# Mutations in a minibinder against an Algimonas tRNA methyltransferase

The target was tRNA (guanine-N(7)-)-methyltransferase from Algimonas.

Target sequence: MARDMSFDPNKDQFRTFGRAKGRTLTTSQAEIMAEHWPRLSIGPGDPLPPEPVWLEIGYGMGSHVLHLGRTYPDVSIIGAEPFLNGTAKVVRGVAEEGLTNVRLFQGDVRKMLVEMPDACLARIYILFPDPWPKSRHNKRRLIRTAFIQELARVIEPGGRLTFASDIPHYVDWALTRFRSHARATGAGFEWTGNDPVHPPDLWPGTKYEAKARREGRTPRWFEFTRQSNDVSS

Starting minibinder: DLDEEIRKFALMIAGQFPKNPKIAANLIENYLERLGLNEKHFERIIKIIAEKNPDFAAKVRKAYNRIKKAEQ

Predicted starting complex, target first:
Amino acid sequence: MARDMSFDPNKDQFRTFGRAKGRTLTTSQAEIMAEHWPRLSIGPGDPLPPEPVWLEIGYGMGSHVLHLGRTYPDVSIIGAEPFLNGTAKVVRGVAEEGLTNVRLFQGDVRKMLVEMPDACLARIYILFPDPWPKSRHNKRRLIRTAFIQELARVIEPGGRLTFASDIPHYVDWALTRFRSHARATGAGFEWTGNDPVHPPDLWPGTKYEAKARREGRTPRWFEFTRQSNDVSS
Amino acid sequence: DLDEEIRKFALMIAGQFPKNPKIAANLIENYLERLGLNEKHFERIIKIIAEKNPDFAAKVRKAYNRIKKAEQ
Repeated sequence: MARDMSFDPNKDQFRTFGRAKGRTLTTSQAEIMAEHWPRLSIGPGDPLPPEPVWLEIGYGMGSHVLHLGRTYPDVSIIGAEPFLNGTAKVVRGVAEEGLTNVRLFQGDVRKMLVEMPDACLARIYILFPDPWPKSRHNKRRLIRTAFIQELARVIEPGGRLTFASDIPHYVDWALTRFRSHARATGAGFEWTGNDPVHPPDLWPGTKYEAKARREGRTPRWFEFTRQSNDVSS
Repeated sequence: DLDEEIRKFALMIAGQFPKNPKIAANLIENYLERLGLNEKHFERIIKIIAEKNPDFAAKVRKAYNRIKKAEQ
């Protein structure tokens, strides 16, 4: 299977022009952002924090990225989120809890990934990404082959990836692409065989999974291990 | 203890994905490949699933065959 899937961060260009769409920060939120954002932000090409480094893609309202910072103080946590929804809440949480190991990128994670060194991450979380269920919107789905290739580049061999979704069609779509990439390259993501009804250890619960259950959908978590280039290539 | 692991896996598939035979087939293929297992082990998985839900087992087999054909 030959793939001409060079990673291009500008092909689905993140529109950063507007910053926080459709929402004005309260005075309190603006003060928290002004005080703390400069030291918490991280952008493409910035020096990475100390290893090991974990990345959460799409932290939303931030309950999980704060959980990681709280639970794993010796791990550097990077959260990436394109919109300001919840970013002020995460910044407030980092400040109030005195977390020193969390950095935040407000933007399209693909722009950040292209600037990251090879094998610089030990763990990646992709939790409940937008499913884009209509076929005309499939190119908006985050889990595409070129994206998987970039994740495989930045995560170390033996590193872990957690993908979570409550949308069966997207689960099948993502599993197919993870499998195809791993077969083609020998340097992709191999499913660990975990029972998907069980979240990772110490899982805090999130509003996304609560919403899914209220609407009659079953959240599922898939754990992957990054294959070794040295053994398979 | 491979026999017991295969049984546990098959029961998990039947219990967790009864409405999603495509996902089930995808996970079965991943499981077999990761462990270096073959079509004989696939048949055992399908047999266990069929004891619980024969209609689902048939749908899983169909989806699995589509995966294998696409990979040729």

All structures and mutation effects described here came from computation, and none was measured in an experiment.

1. I23->T and R34->M, both in the binder's second helix, made predicted binding much weaker than for the starting design. I23 had rested against target P168, V171 and D172, whereas threonine only hydrogen-bonded to D172. Methionine touched target T192 and G193 but lacked arginine's hydrogen bonds to the W191 and T192 backbone. Either loss could have mattered.

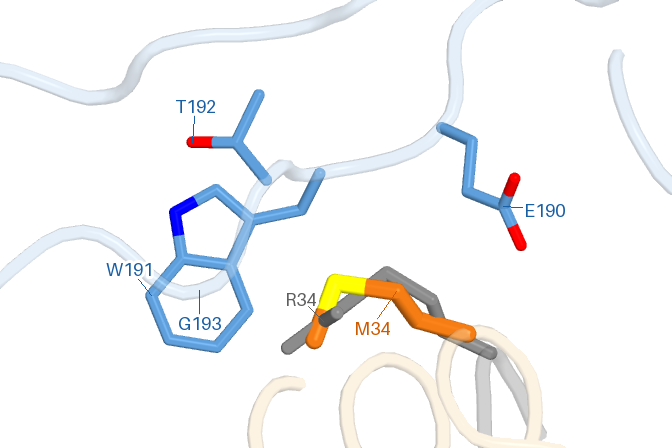
R34->M beside target E190, W191, T192 and G193, with the old side chain gray, the new one orange and target residues blue. These views use one predicted model apiece and draw its polar contacts as dashes; the text counts only contacts that most of the models share.

2. N26->M, also in helix 2, was computed to be highly unfavorable. The asparagine had lain against target L175 and hydrogen-bonded to T176. Methionine lacks that amide group, but the variant could not be placed reliably on the target, so the cause remained uncertain.

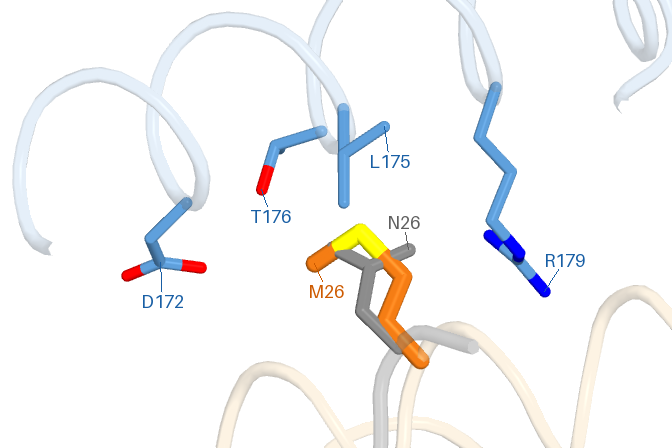
N26->M with target D172, L175, T176 and R179.

3. N30->D was predicted to weaken binding greatly. In the starting design, this helix 2 asparagine sat against target W191. Aspartate added a negative charge near the binder's own E29 and E33, which may have been costly, but there was no dependable model of the complex to check.

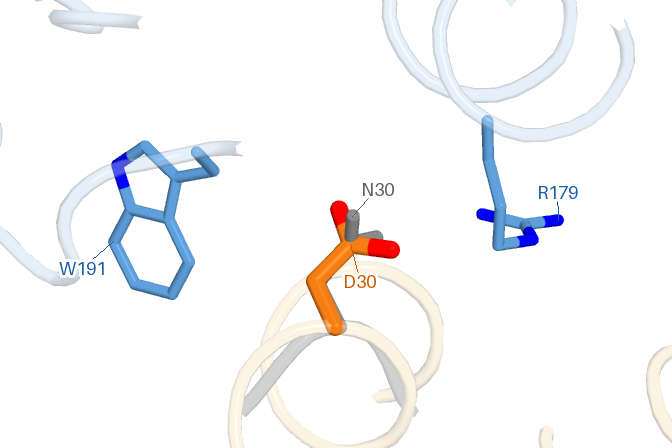
N30->D with target R179 and W191.

4. With R34->Q, predicted binding was much weaker. Glutamine still touched target E190 but gave up the packing on T192 and the hydrogen bonds to the W191 and T192 backbone. New contacts from binder M12 to target W191 and from binder F17 to target F222 evidently did not compensate.

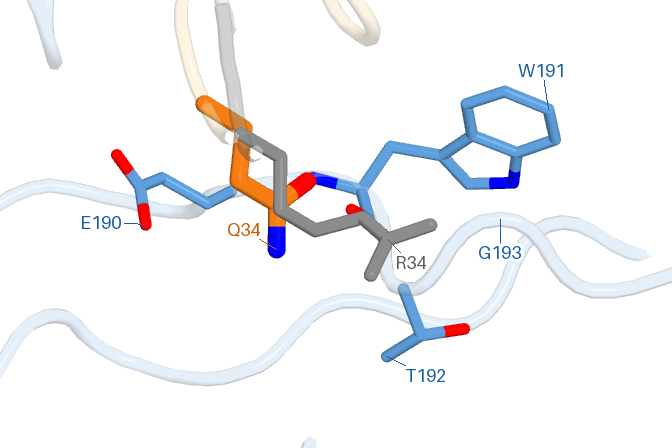
R34->Q with target E190, W191, T192 and G193.

5. Pairing the loop mutation N20->F with N26->M was computed to be unfavorable. Phenylalanine settled against target P168, which asparagine had only grazed, and methionine lay across D172, L175 and T176 without the hydrogen bond. Among other shifts, binder L27 lost target L175. The penalty was smaller than for N26->M alone, suggesting that F20 offset part of it.

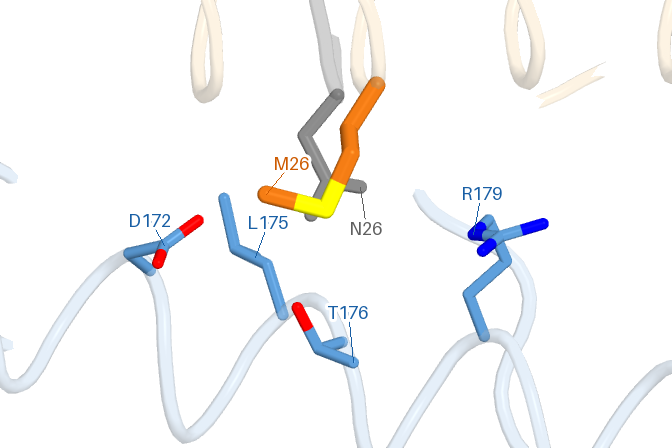
N26->M in the double mutant, with target D172, L175, T176 and R179.

6. N26->Q together with R34->Y was predicted to weaken binding sharply. Both replaced side chains had hydrogen-bonded to the target, N26 to T176 and R34 to the backbone of W191 and T192. No trustworthy bound arrangement emerged, so neither mutation could be singled out, and the starting design remained the best design so far.

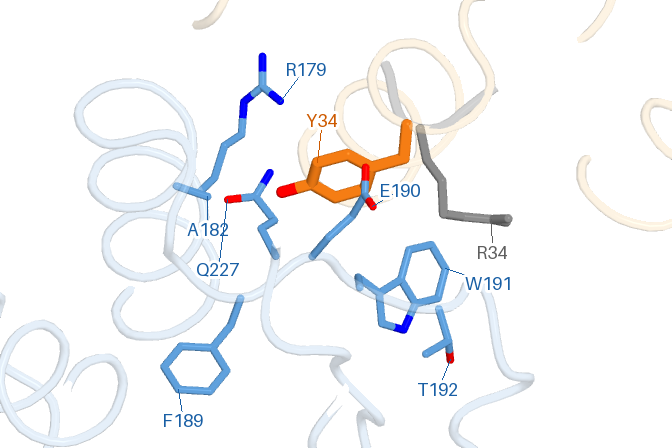
R34->Y, laid onto the earlier design's pose, with target R179, A182, F189, E190, W191, T192 and Q227.

7. K22->H, in helix 2, made predicted binding stronger. Lysine had hardly reached target D172, while histidine both packed against it and formed a hydrogen bond. The compact ring probably suited this spot on the target helix better than a flexible charge that stayed largely unengaged. This variant became the best design so far.

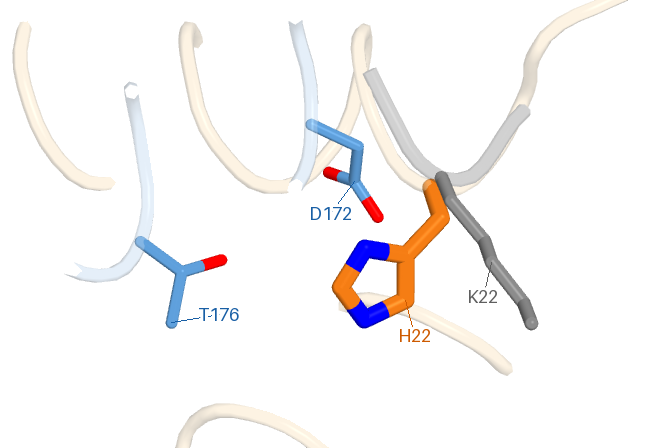
K22->H with target D172 and T176.

8. N26->L was computed to be favorable and was carried forward. Leucine gave up the hydrogen bond to target T176 but kept the contact with L175, plausibly a better match between nonpolar side chains. Nearby, binder E29 gained a salt bridge to target R183 and stopped packing on R179, while binder E33 lost its bridge to R179. Given methionine's earlier results, shape probably mattered as well as hydrophobicity.

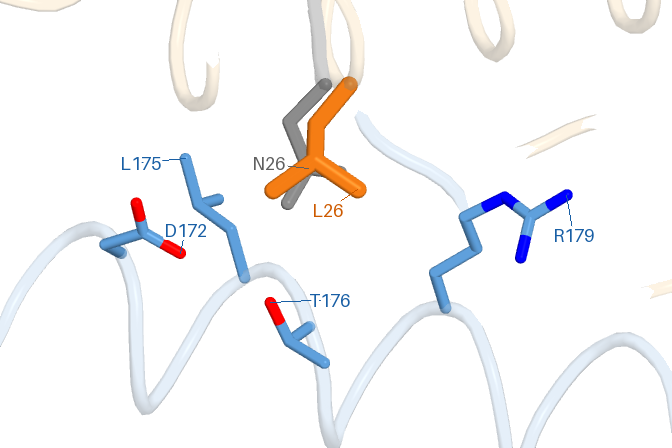
N26->L with target D172, L175, T176 and R179.

9. E29->A and E33->D, both in helix 2, were together predicted to strengthen binding, and both were kept. Alanine gave up salt bridges to target R179 and R183, but D33 paired with both arginines, where E33 had reached only R183. Binder N30 gained a hydrogen bond to R179, although binder K68 now sat near these like charges. One well-placed acid may have served better than two competing ones, but the pair was introduced together.

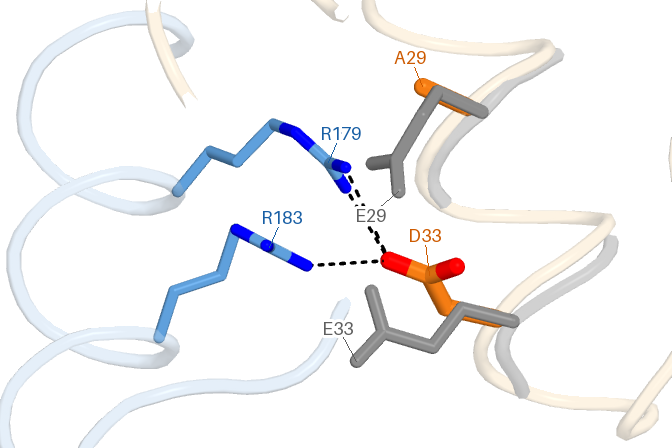
E33->D and E29->A with target R179 and R183.

10. N30->S left predicted binding about level with the best design so far and was not kept. Serine preserved the contact with target W191 and lost the hydrogen bond to R179, suggesting that this bond contributed little.

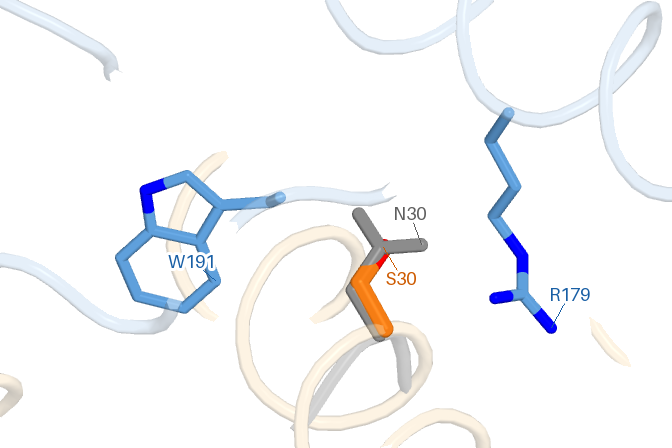
N30->S with target R179 and W191.

11. The reversion D33->E was computed to be neutral, so D33 stayed. With alanine at binder position 29, glutamate also bridged target R179 and R183. The length of the acid therefore seemed unimportant, which pointed to E29->A as the likelier source of the gain in variant 9.

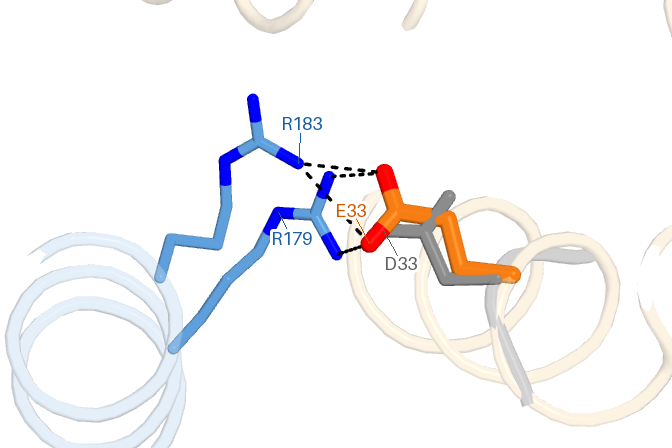
D33->E with target R179 and R183.

12. Predicted binding hardly moved with H22->R, and histidine was retained. Arginine packed against target D172, replaced the hydrogen bond there with a salt bridge, and hydrogen-bonded to T176. Binder L26 meanwhile lost its contact with target L175, which may have cancelled any benefit.

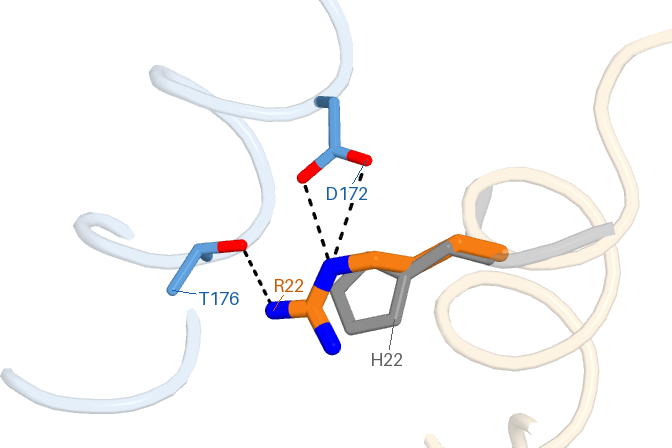
H22->R with target D172 and T176.

13. N20->I combined with L26->Q was computed to be strongly unfavorable. Binder position 20 stayed at the fringe of the interface. Glutamine kept leucine's contacts with target L175 and T176 and added hydrogen bonds to D172 and T176, but binder H22 lost its hold on D172 and binder N30 its bond to R179. Glutamine may have displaced the histidine, although a role for I20 could not be excluded.

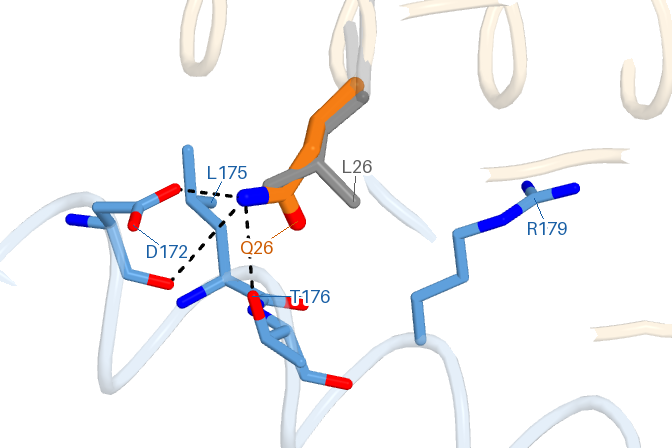
L26->Q with target D172, L175, T176 and R179.

14. F9->M in helix 1, together with D33->T, left predicted binding essentially unchanged, and neither was adopted. Methionine kept phenylalanine's contact with target W191 and also reached G193. Threonine traded the salt bridges to target R179 and R183 for a hydrogen bond to R179. New contacts from binder A29 to R179 and binder M12 to W191 may have made up the difference.

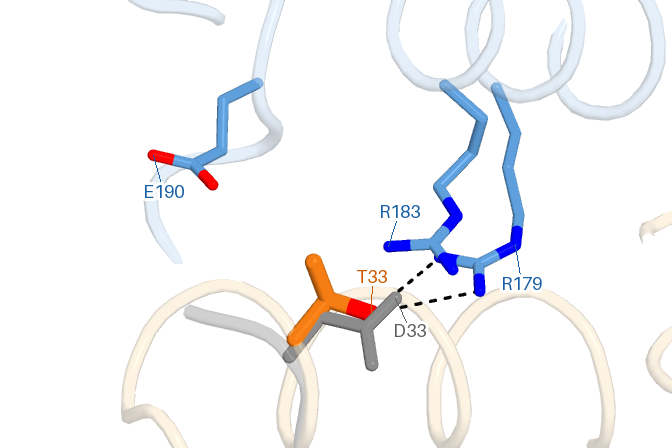
D33->T with target R179, R183 and E190.

15. I23->V had no appreciable computed effect, so isoleucine stayed. The smaller valine lost target P168 but still covered V171 and D172. Threonine, similar in size but polar, had lost that packing in variant 1, hinting that nonpolar character mattered more here than reach.

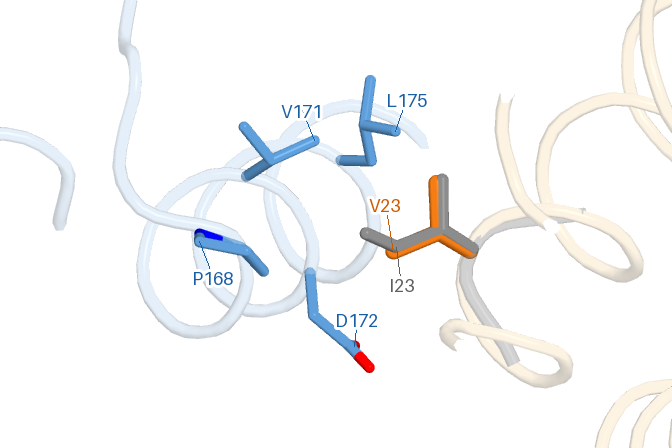
I23->V with target P168, V171, D172 and L175.

16. F9->M with L27->V was predicted to weaken binding. Methionine again held target W191. In helix 2, leucine had spanned target L175, W191 and F222, whereas valine reached only W191, and binder R34 also lost target E190. Since F9->M had been tolerated in variant 14, the shorter side chain at 27 was the likelier cause, though neither was tested alone.

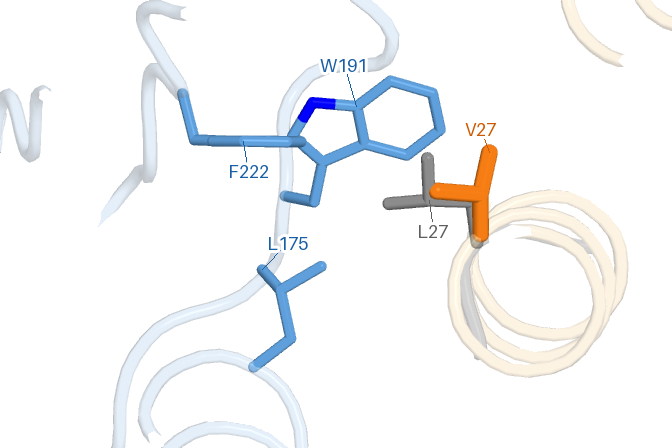
L27->V with target L175, W191 and F222.

17. R34->L was computed to be roughly neutral and was not carried forward. Leucine lost the hydrogen bonds to the target backbone yet still lay against both E190 and T192. Methionine and glutamine, on the starting design, had each kept only part of that packing, so covering both residues may have mattered more than hydrogen bonding.

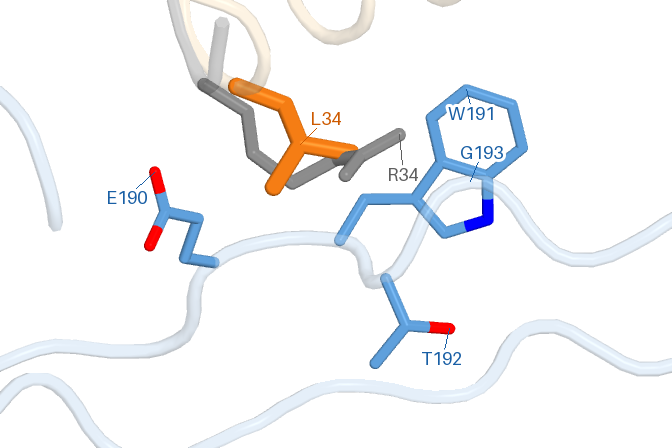
R34->L with target E190, W191, T192 and G193.

18. N30->D, now made on the best design so far, gave about the same predicted binding and was not kept. Aspartate stayed against target W191 and turned the hydrogen bond with R179 into a salt bridge. The same mutation had been very unfavorable in variant 3. Removal of the neighboring binder E29 may have made room for the charge, although other positions had changed too.

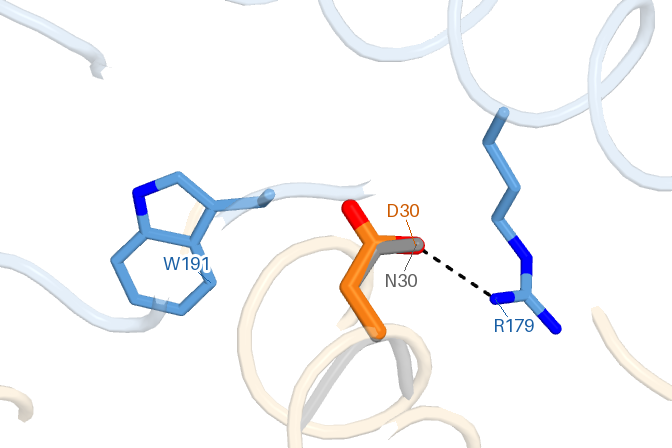
N30->D in the later background, with target R179 and W191.

The best design overall was variant 9, which carried K22->H, N26->L, E29->A and E33->D. Its predicted binding was much stronger than that of the starting design, and its interface was modelled with confidence.

Final sequence: DLDEEIRKFALMIAGQFPKNPHIAALLIANYLDRLGLNEKHFERIIKIIAEKNPDFAAKVRKAYNRIKKAEQ

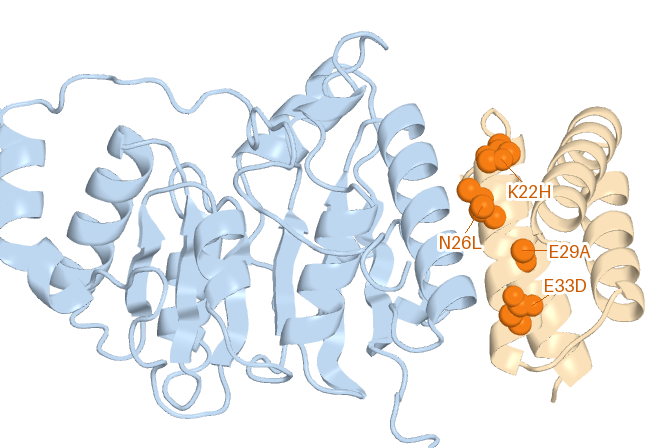
The final complex, with the target pale blue, the binder pale orange and the side chains that differ from the start as orange spheres.

Against this target, the predictions favored a binder helix with a nonpolar center: isoleucine or valine at 23 against target V171 and D172, leucine at 26 against L175, and leucine at 27 spanning L175, W191 and F222. Binder F9, M12, Q16 and F17 extended the interface over target W191, P196, V197 and R220, though only position 9 was varied.

Around that center, the predictions favored histidine or arginine at binder position 22 to engage target D172, and arginine or leucine at 34 to cover target E190 and T192. Facing target R179 and R183, they favored alanine at 29 with either acid at 33, alongside the untested binder E71. In that setting, position 30 accepted asparagine, serine or aspartate.

The computed results argued against methionine at 26 and glutamine at 34, and against aspartate at 30 in the starting background, where E29 was present. Less directly, from double mutants, they also disfavored threonine at 23, glutamine at 26 and valine at 27. Extra hydrogen bonds or salt bridges did not reliably strengthen predicted binding, particularly when existing packing was lost along the way.